Engineer: This site on the bacterial transcription elongation factor GreA is a loop and its flanking strands, where acidic side chains sit beside leucines. How does an antibody Fv accommodate charge and grease so close together?

The target is: MIDVTKMPNNGRVIFGATVTVLNLDSDEEQTYRIVGDDEADFKQNLISVNSPIARGLIGKEEDDVVVIKTPGGEVEFEVIKVEYL

The starting design is: VH: QVQLVESGPGLVQPSQSLSITCTVSGFSLSDVNIHWVRQSPGKGLEWLGVIHLGGVTRYNAAFISRLSITKDNSKSQVFFKMNSLQPNDTAVYYCDRILYTEQIEDYWGQGTLVTVSA VL: DVLMTQSPLSLPVSLGDQASISCRSSQTFLDINGDTHLEWYLQKPGQSPKLLIYKVSNRYYGVPDRFSGSGSGTDFTLKISRVEAEDLGVYYCFQRSSGSRTFGGGTKLEIK

Backbone model:
């Protein structure tokens, strides 16, 4: 797996990235870290790379707006900040 | 000092458009969401819409056909425009700065009265 | 839209009394994370509304601990354990959900 702390941050969401999004439906900022299935813990904002949210965010850049379909419904996020921590 | 000041026309004739400017100071407009709310004797408080920090807007479904919110971050101004006003649009119009983060910050302007003549 | 109904419309109290204000929604309004975005605002005479409570029970910065919010589903309550003169005014509940934002009709807290 990629160690994002060794990569220049070009603002693109990749595995291991820490992503701050604005939920355009709730007006709430949320920060997620994209991790493997074994590390996922939604209560700690560690989302599986295979989750609907992470799949929608991978490959996106700061300022992108994405629509994500989840079992709980549709949500729009704006990508505010991408960090490789 | 965080401050929001609404500037509007005061009096509007029926079927005309309303333009209100909210001028923000003390913070960057690119870091916050700006909501618009009105208060009238007949309907109390009504949420009208929001422009988010990144410029994306959402509108109350009852107003979406006649409401437009835009902003200019460099001028620290948010522009509220509503078309086809009628007497029941008479209200105090507020802009409200809020961003739902770990440290929520909520600030309201003092409001501007808009009267639509009967 | 999610409709918000407050009761009572007017709540006369004596200073030092406990006050309880009810807000009922027409349906549940959970976001995709399971959070309920229910807020309480106070509008004092001649002033703009001020945020008191967010996410049902969290006090906004500077709000005294005599204010408490509670509830779930469609039923929500704001309590003031010991009413002070500065607490007088109109209280509004407010919901934020998928594309919907609605205020309750207000509850006026006033001296008997």

Analyst: The structures and binding effects here are all computed, not measured, and may be mistaken. Numbering is sequential along each chain. Initially, VH covers target Leu22 and Leu24, while both VH and VL meet the stretch from Asp25 to Glu29.

Engineer: How does VH p.Leu99Lys + VL p.His37Tyr affect recognition?

Analyst: Predicted recognition improves, making this candidate the current lead. In CDR-L1, tyrosine keeps histidine's contact with target Ser26 and adds Glu28. That glutamate gains a salt bridge to VL Arg96 and is no longer close to the like charges of VL Asp31 and Asp35. In CDR-H3, lysine only grazes target Glu29, as leucine does. Better charge pairing may explain the gain, but neither change can take the credit alone.

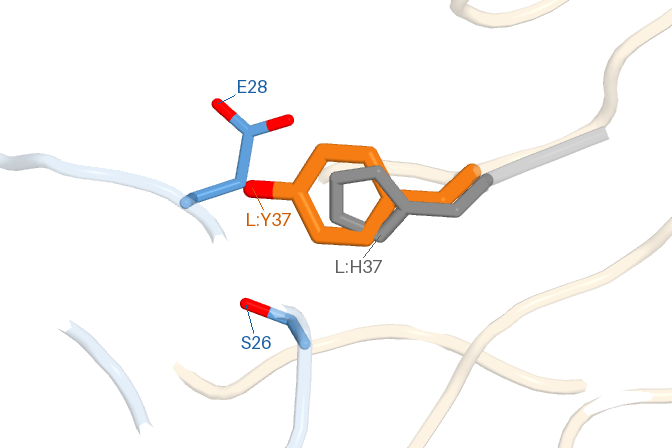
VL p.His37Tyr, with the old side chain gray, the new one orange, and target Ser26 and Glu28 blue. Throughout, dashed lines are the polar contacts of just the one model drawn; some don't hold up in repeat predictions, and the text doesn't count them.

Engineer: What would you anticipate from VH p.His52Leu + VH p.Tyr100Lys + VH p.Thr101Lys + VL p.Ser97Asn?

Analyst: A steep decline in predicted binding, so the lead stays. In the lead, VH His52 touches target Leu22 and Leu24 and hydrogen-bonds to Asp27. VH Tyr100 lies against target Asp27 and Glu28 and pairs backbones with Glu29, which VH Thr101 also touches. VL Ser97 skims target Asp25. The candidate cannot be placed reliably, so there are no new contacts to assign blame from.

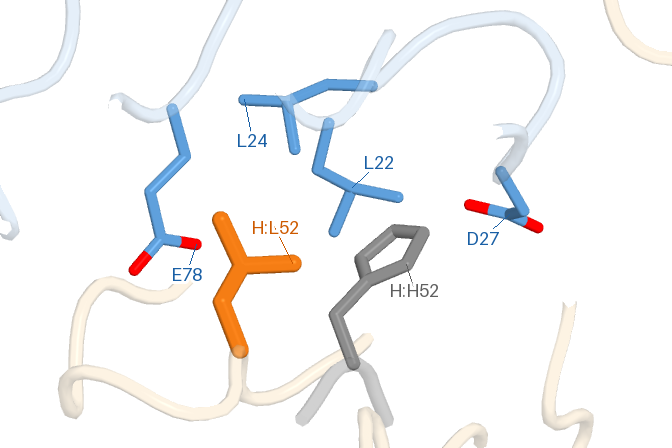
VH p.His52Leu with target Leu22, Leu24, Asp27 and Glu78.

Engineer: I'm thinking about VH p.Thr101Ala. Worth it?

Analyst: Probably, yes. A gain in binding is predicted, and this becomes the current lead. Both residues rest against target Glu29 from CDR-H3, while VL Ile32 loses a contact with target Ile53. Threonine's hydroxyl seems dispensable, but the contacts don't explain the gain.

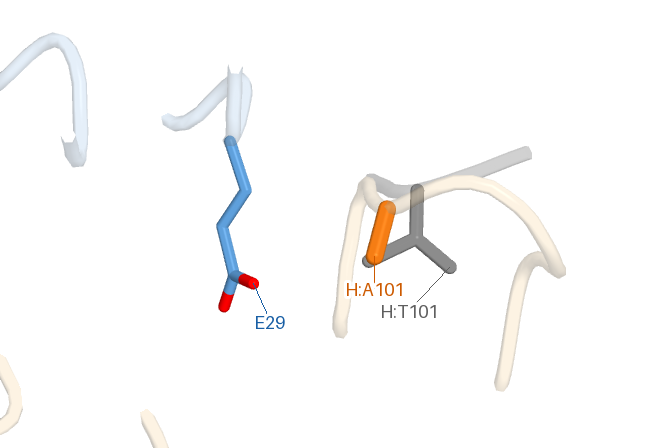
VH p.Thr101Ala with target Glu29.

Engineer: Can you help me understand the effect of VL p.Arg101Lys?

Analyst: Modelled recognition improves, and the change is carried forward. In CDR-L3, either side chain hydrogen-bonds to the backbone of target Asp25 and forms a salt bridge with Asp27. Lysine's compact charged tip may fit better, though the contacts show no difference.

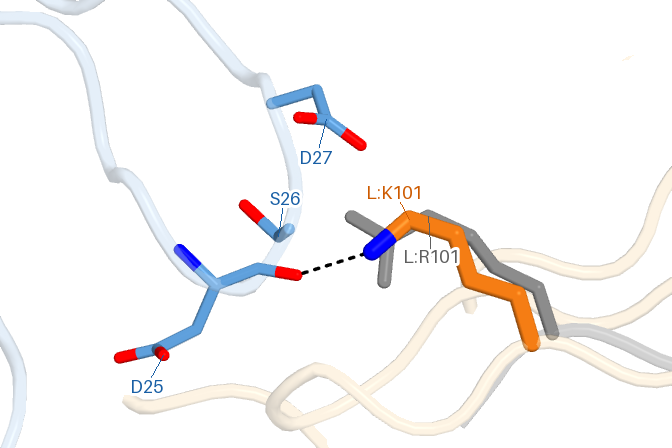
VL p.Arg101Lys with target Asp25, Ser26 and Asp27.

Engineer: What would you expect of VL p.Ile32Val?

Analyst: Essentially no change in predicted binding, so the lead keeps isoleucine. This CDR-L1 residue touches target Val75 either way, suggesting that the extra carbon adds little.

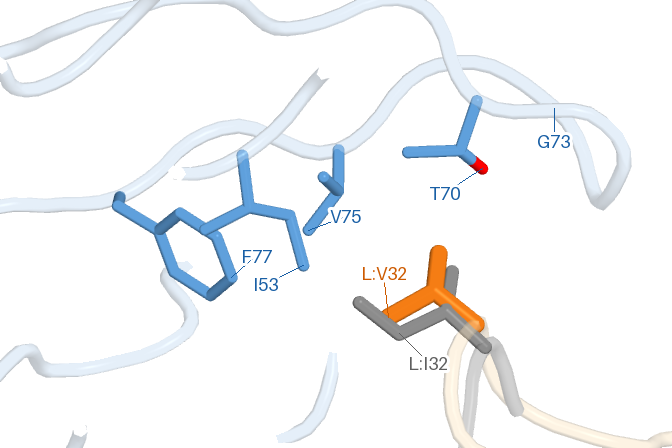
VL p.Ile32Val with target Ile53, Thr70, Gly73, Val75 and Phe77.

Engineer: Is VL p.Asn33Leu worth making?

Analyst: Not for binding; no difference is expected, and the lead stands. Asparagine in CDR-L1 lies against target Phe42, whereas leucine only brushes Tyr32, Ile53 and Phe77. Added hydrophobicity apparently earns little here.

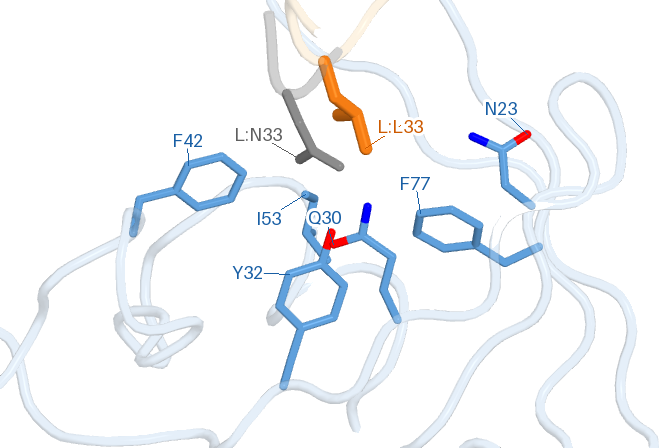
VL p.Asn33Leu with target Tyr32, Phe42, Ile53 and Phe77.

Engineer: On the other chain, what does VH p.Asn33Asp do to recognition?

Analyst: It looks essentially the same in the prediction, and the change is left out. Asparagine in CDR-H1 scarcely reaches target Leu22 and Asp27. Aspartate puts a like charge near Asp27, which loses its hydrogen bond to VH His52 but gains contact with VH His35. Those effects may offset each other.

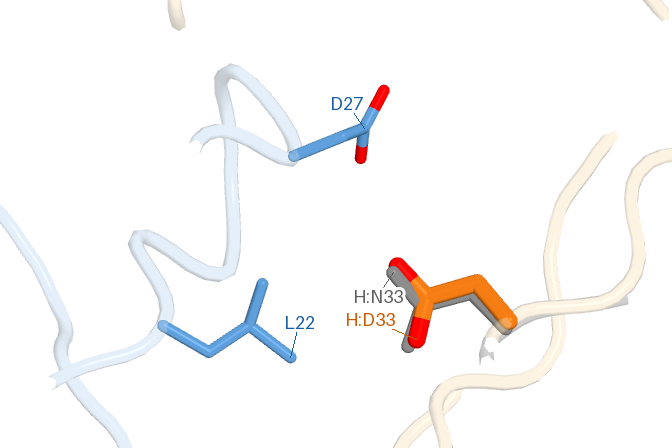
VH p.Asn33Asp with target Leu22 and Asp27.

Engineer: What outcome would you anticipate for VH p.Glu102Asp?

Analyst: About the same computed binding, so the lead is unchanged. Neither acid makes a lasting target contact from this CDR-H3 position, which probably explains why shortening it matters little.

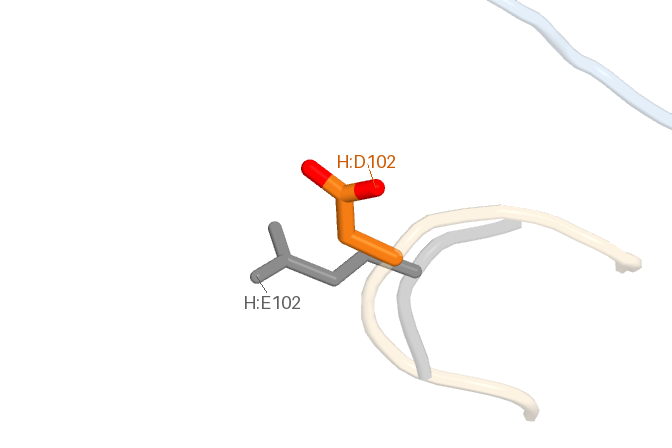
VH p.Glu102Asp, with no target residue near enough to draw.

Engineer: Would VH p.Val56Ile + VL p.Asn33Phe be worthwhile?

Analyst: Not for binding, which is expected to stay level, so neither is kept. In CDR-H2, isoleucine touches target Leu24 just as valine does. Phenylalanine retains asparagine's contact with target Phe42 and adds Ile53 and Phe77. The broader hydrophobic contact brings no evident benefit in this pairing.

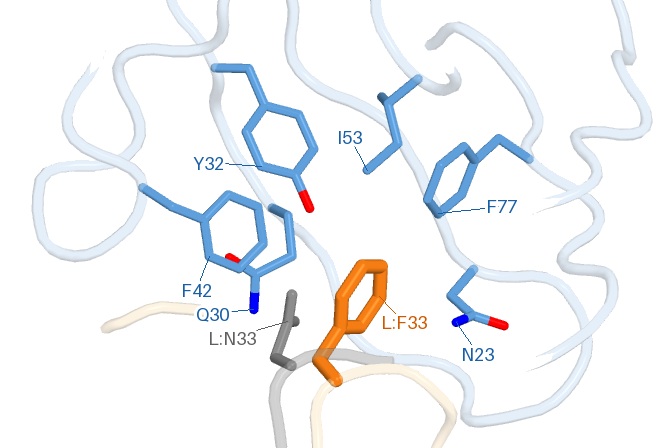
VL p.Asn33Phe with target Tyr32, Phe42, Ile53 and Phe77.

Engineer: How does recognition respond to VH p.Arg58Tyr?

Analyst: It is predicted to suffer, so arginine stays. From CDR-H2, arginine forms salt bridges with target Asp25 and Glu76. Tyrosine hydrogen-bonds to both and lies against Leu24 and Asp25, while VH Leu53 loses target Ile80. Neutral hydrogen bonds seem a poor substitute for a positive charge between two acids.

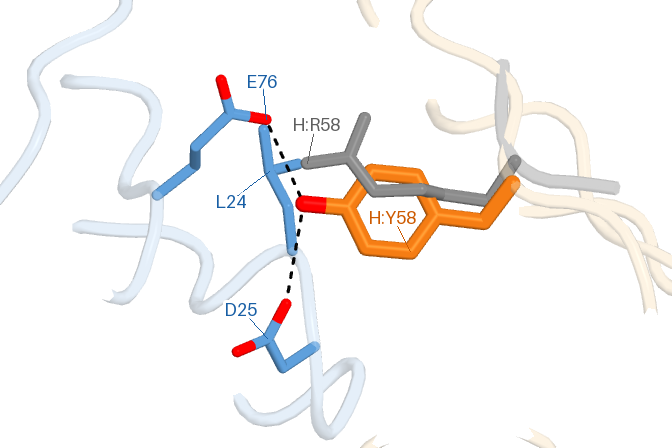
VH p.Arg58Tyr with target Leu24, Asp25 and Glu76.

Engineer: And your expectation for VL p.Arg96Ala?

Analyst: A decline in predicted binding, and the lead holds. This CDR-L3 arginine hydrogen-bonds to the backbone of target Ser26 and pairs with Glu28; alanine merely skims Asp25 and Ser26. VL Asp35 again sits near target Glu28, and VH Lys99 loses the salt bridge to target Glu29 that it has in the current lead. VH Arg58 gains contacts with target Leu24, apparently too little to replace the lost charge pairing.

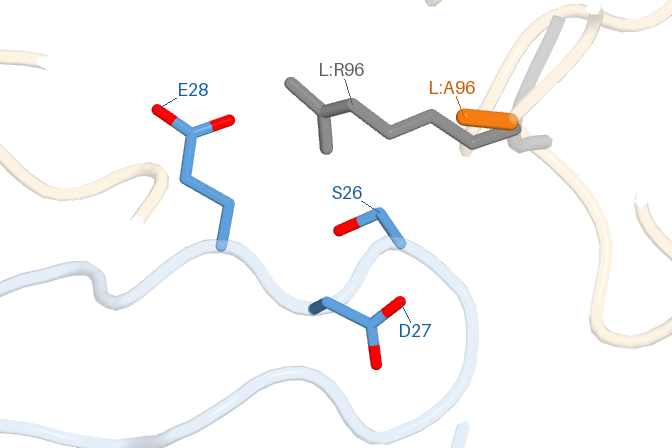
VL p.Arg96Ala with target Ser26, Asp27 and Glu28.

Engineer: What about VH p.Asn33Lys? Worth it?

Analyst: Probably not; binding is predicted to fall sharply, so asparagine stays. Lysine turns a glancing contact with target Asp27 into packing and a hydrogen bond to its backbone. However, VH Leu53 loses target Leu22 and Ile80, and VH Lys99 loses its bridge to target Glu29. Since aspartate is tolerated here, I infer that the long, positive side chain disturbs its neighbours.

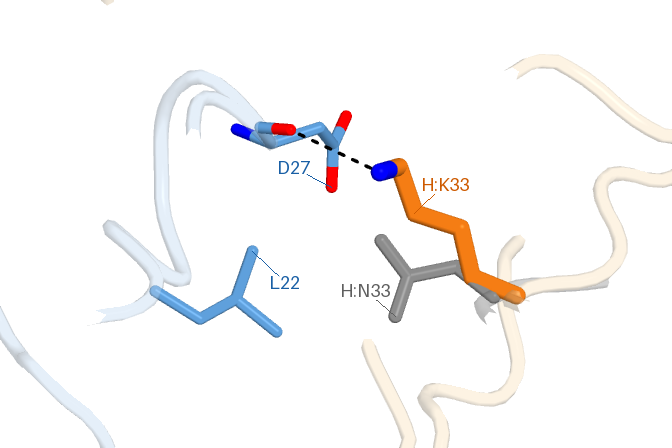
VH p.Asn33Lys with target Leu22 and Asp27.

Engineer: What effect does VH p.Leu53Glu have on recognition?

Analyst: Modelled recognition suffers, and the lead keeps leucine. This CDR-H2 residue nestles against target Leu22 and Ile80. Glutamate keeps only the Ile80 packing and brings a negative charge near target Glu29, so lost hydrophobic contact and repulsion probably both contribute.

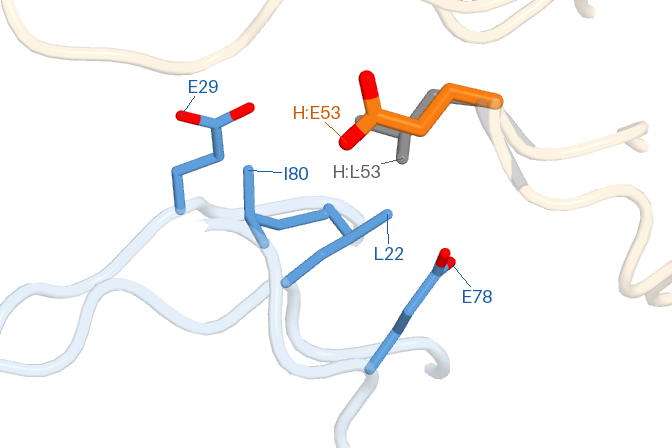
VH p.Leu53Glu with target Leu22, Glu29, Glu78 and Ile80.

Engineer: What would you anticipate from VH p.Glu102Asp + VL p.Ile32Val + VL p.Asn33Leu + VL p.Ser98Lys?

Analyst: An improvement in predicted binding, making this the current lead. VL residue 32 shifts from target Val75 to Gly72, Gly73 and Glu74. VL residue 33 trades target Phe42 for light touches that include Tyr32, Ile53 and Phe77, and VH His35 gains contact with target Asp27. In CDR-L3, VL Ser98 grazes target Asp25, whereas lysine has no stable partner; nor does either acid at VH 102. The first three changes are each neutral alone, but the lysine is never isolated, so the gain could reflect its attraction to an acidic surface or the changes acting together.

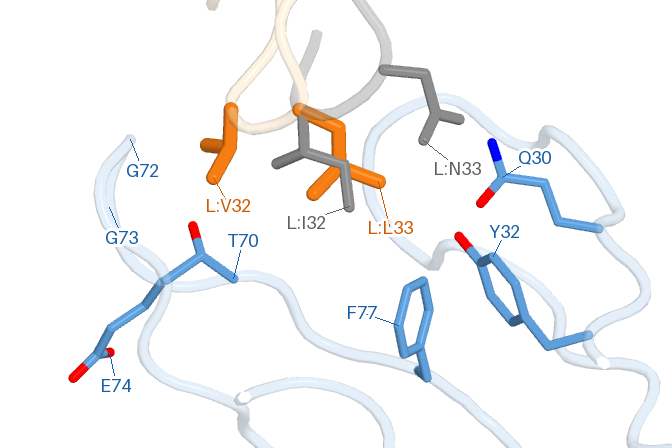
VL p.Ile32Val + VL p.Asn33Leu with target Tyr32, Gly72, Gly73, Glu74 and Phe77.

Engineer: Is VH p.His52Ile worth making?

Analyst: Probably not; a large loss of binding is predicted, so histidine stays. Isoleucine preserves the CDR-H2 packing against target Leu22 and Leu24 but cannot make histidine's hydrogen bonds to Asp27 and the Leu24 backbone. VH Val56 also loses target Leu24, while VH His35 switches from packing against target Asp27 to hydrogen-bonding with it. Packing alone appears insufficient at VH 52.

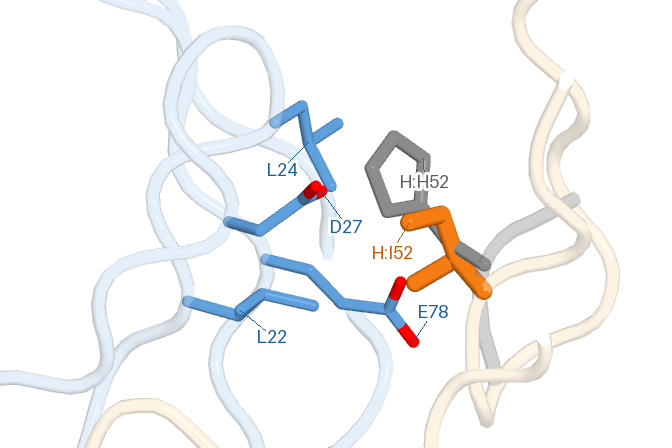
VH p.His52Ile with target Leu22, Leu24, Asp27 and Glu78.

Engineer: Which candidate is best overall?

Analyst: The current lead, predicted to bind far better than the start. It carries VH p.Leu99Lys + p.Thr101Ala + p.Glu102Asp and VL p.Ile32Val + p.Asn33Leu + p.His37Tyr + p.Ser98Lys + p.Arg101Lys.

Its sequence is: VH: QVQLVESGPGLVQPSQSLSITCTVSGFSLSDVNIHWVRQSPGKGLEWLGVIHLGGVTRYNAAFISRLSITKDNSKSQVFFKMNSLQPNDTAVYYCDRIKYADQIEDYWGQGTLVTVSA VL: DVLMTQSPLSLPVSLGDQASISCRSSQTFLDVLGDTYLEWYLQKPGQSPKLLIYKVSNRYYGVPDRFSGSGSGTDFTLKISRVEAEDLGVYYCFQRSKGSKTFGGGTKLEIK

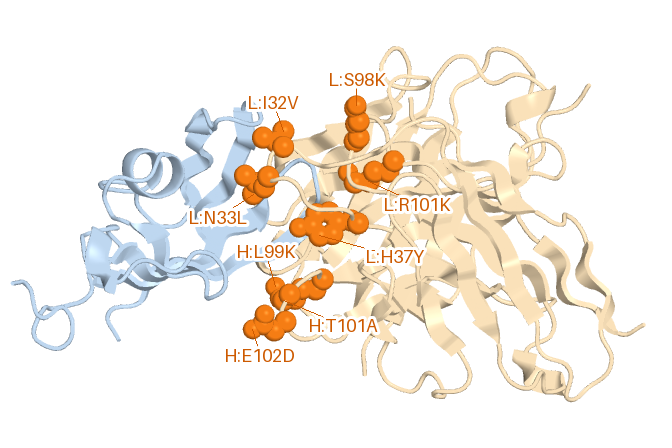
The whole final complex, with the target pale blue, the binder pale orange, and side chains that differ from the start as orange spheres.

Engineer: So what does this target want from a binder?

Analyst: The predictions favor precisely placed positive charges: VH Arg58 at target Asp25 and Glu76, VL Arg96 at target Glu28, and VL Lys101 at target Asp27. Beside them, they favor hydrophobic VH Leu53 against target Leu22 and Ile80, and VH His52, which both packs and hydrogen-bonds. Around target Glu28 and Glu29, the preferred design keeps the backbone pairing of VH Tyr100, a small alanine at VH 101, and VH Lys99 with VL Tyr37, supported only as a pair. VL 32 and 33 are more permissive. The predictions argue against removing either arginine, putting an acid at VH 53, placing lysine at VH 33, or leaving VH 52 purely hydrophobic.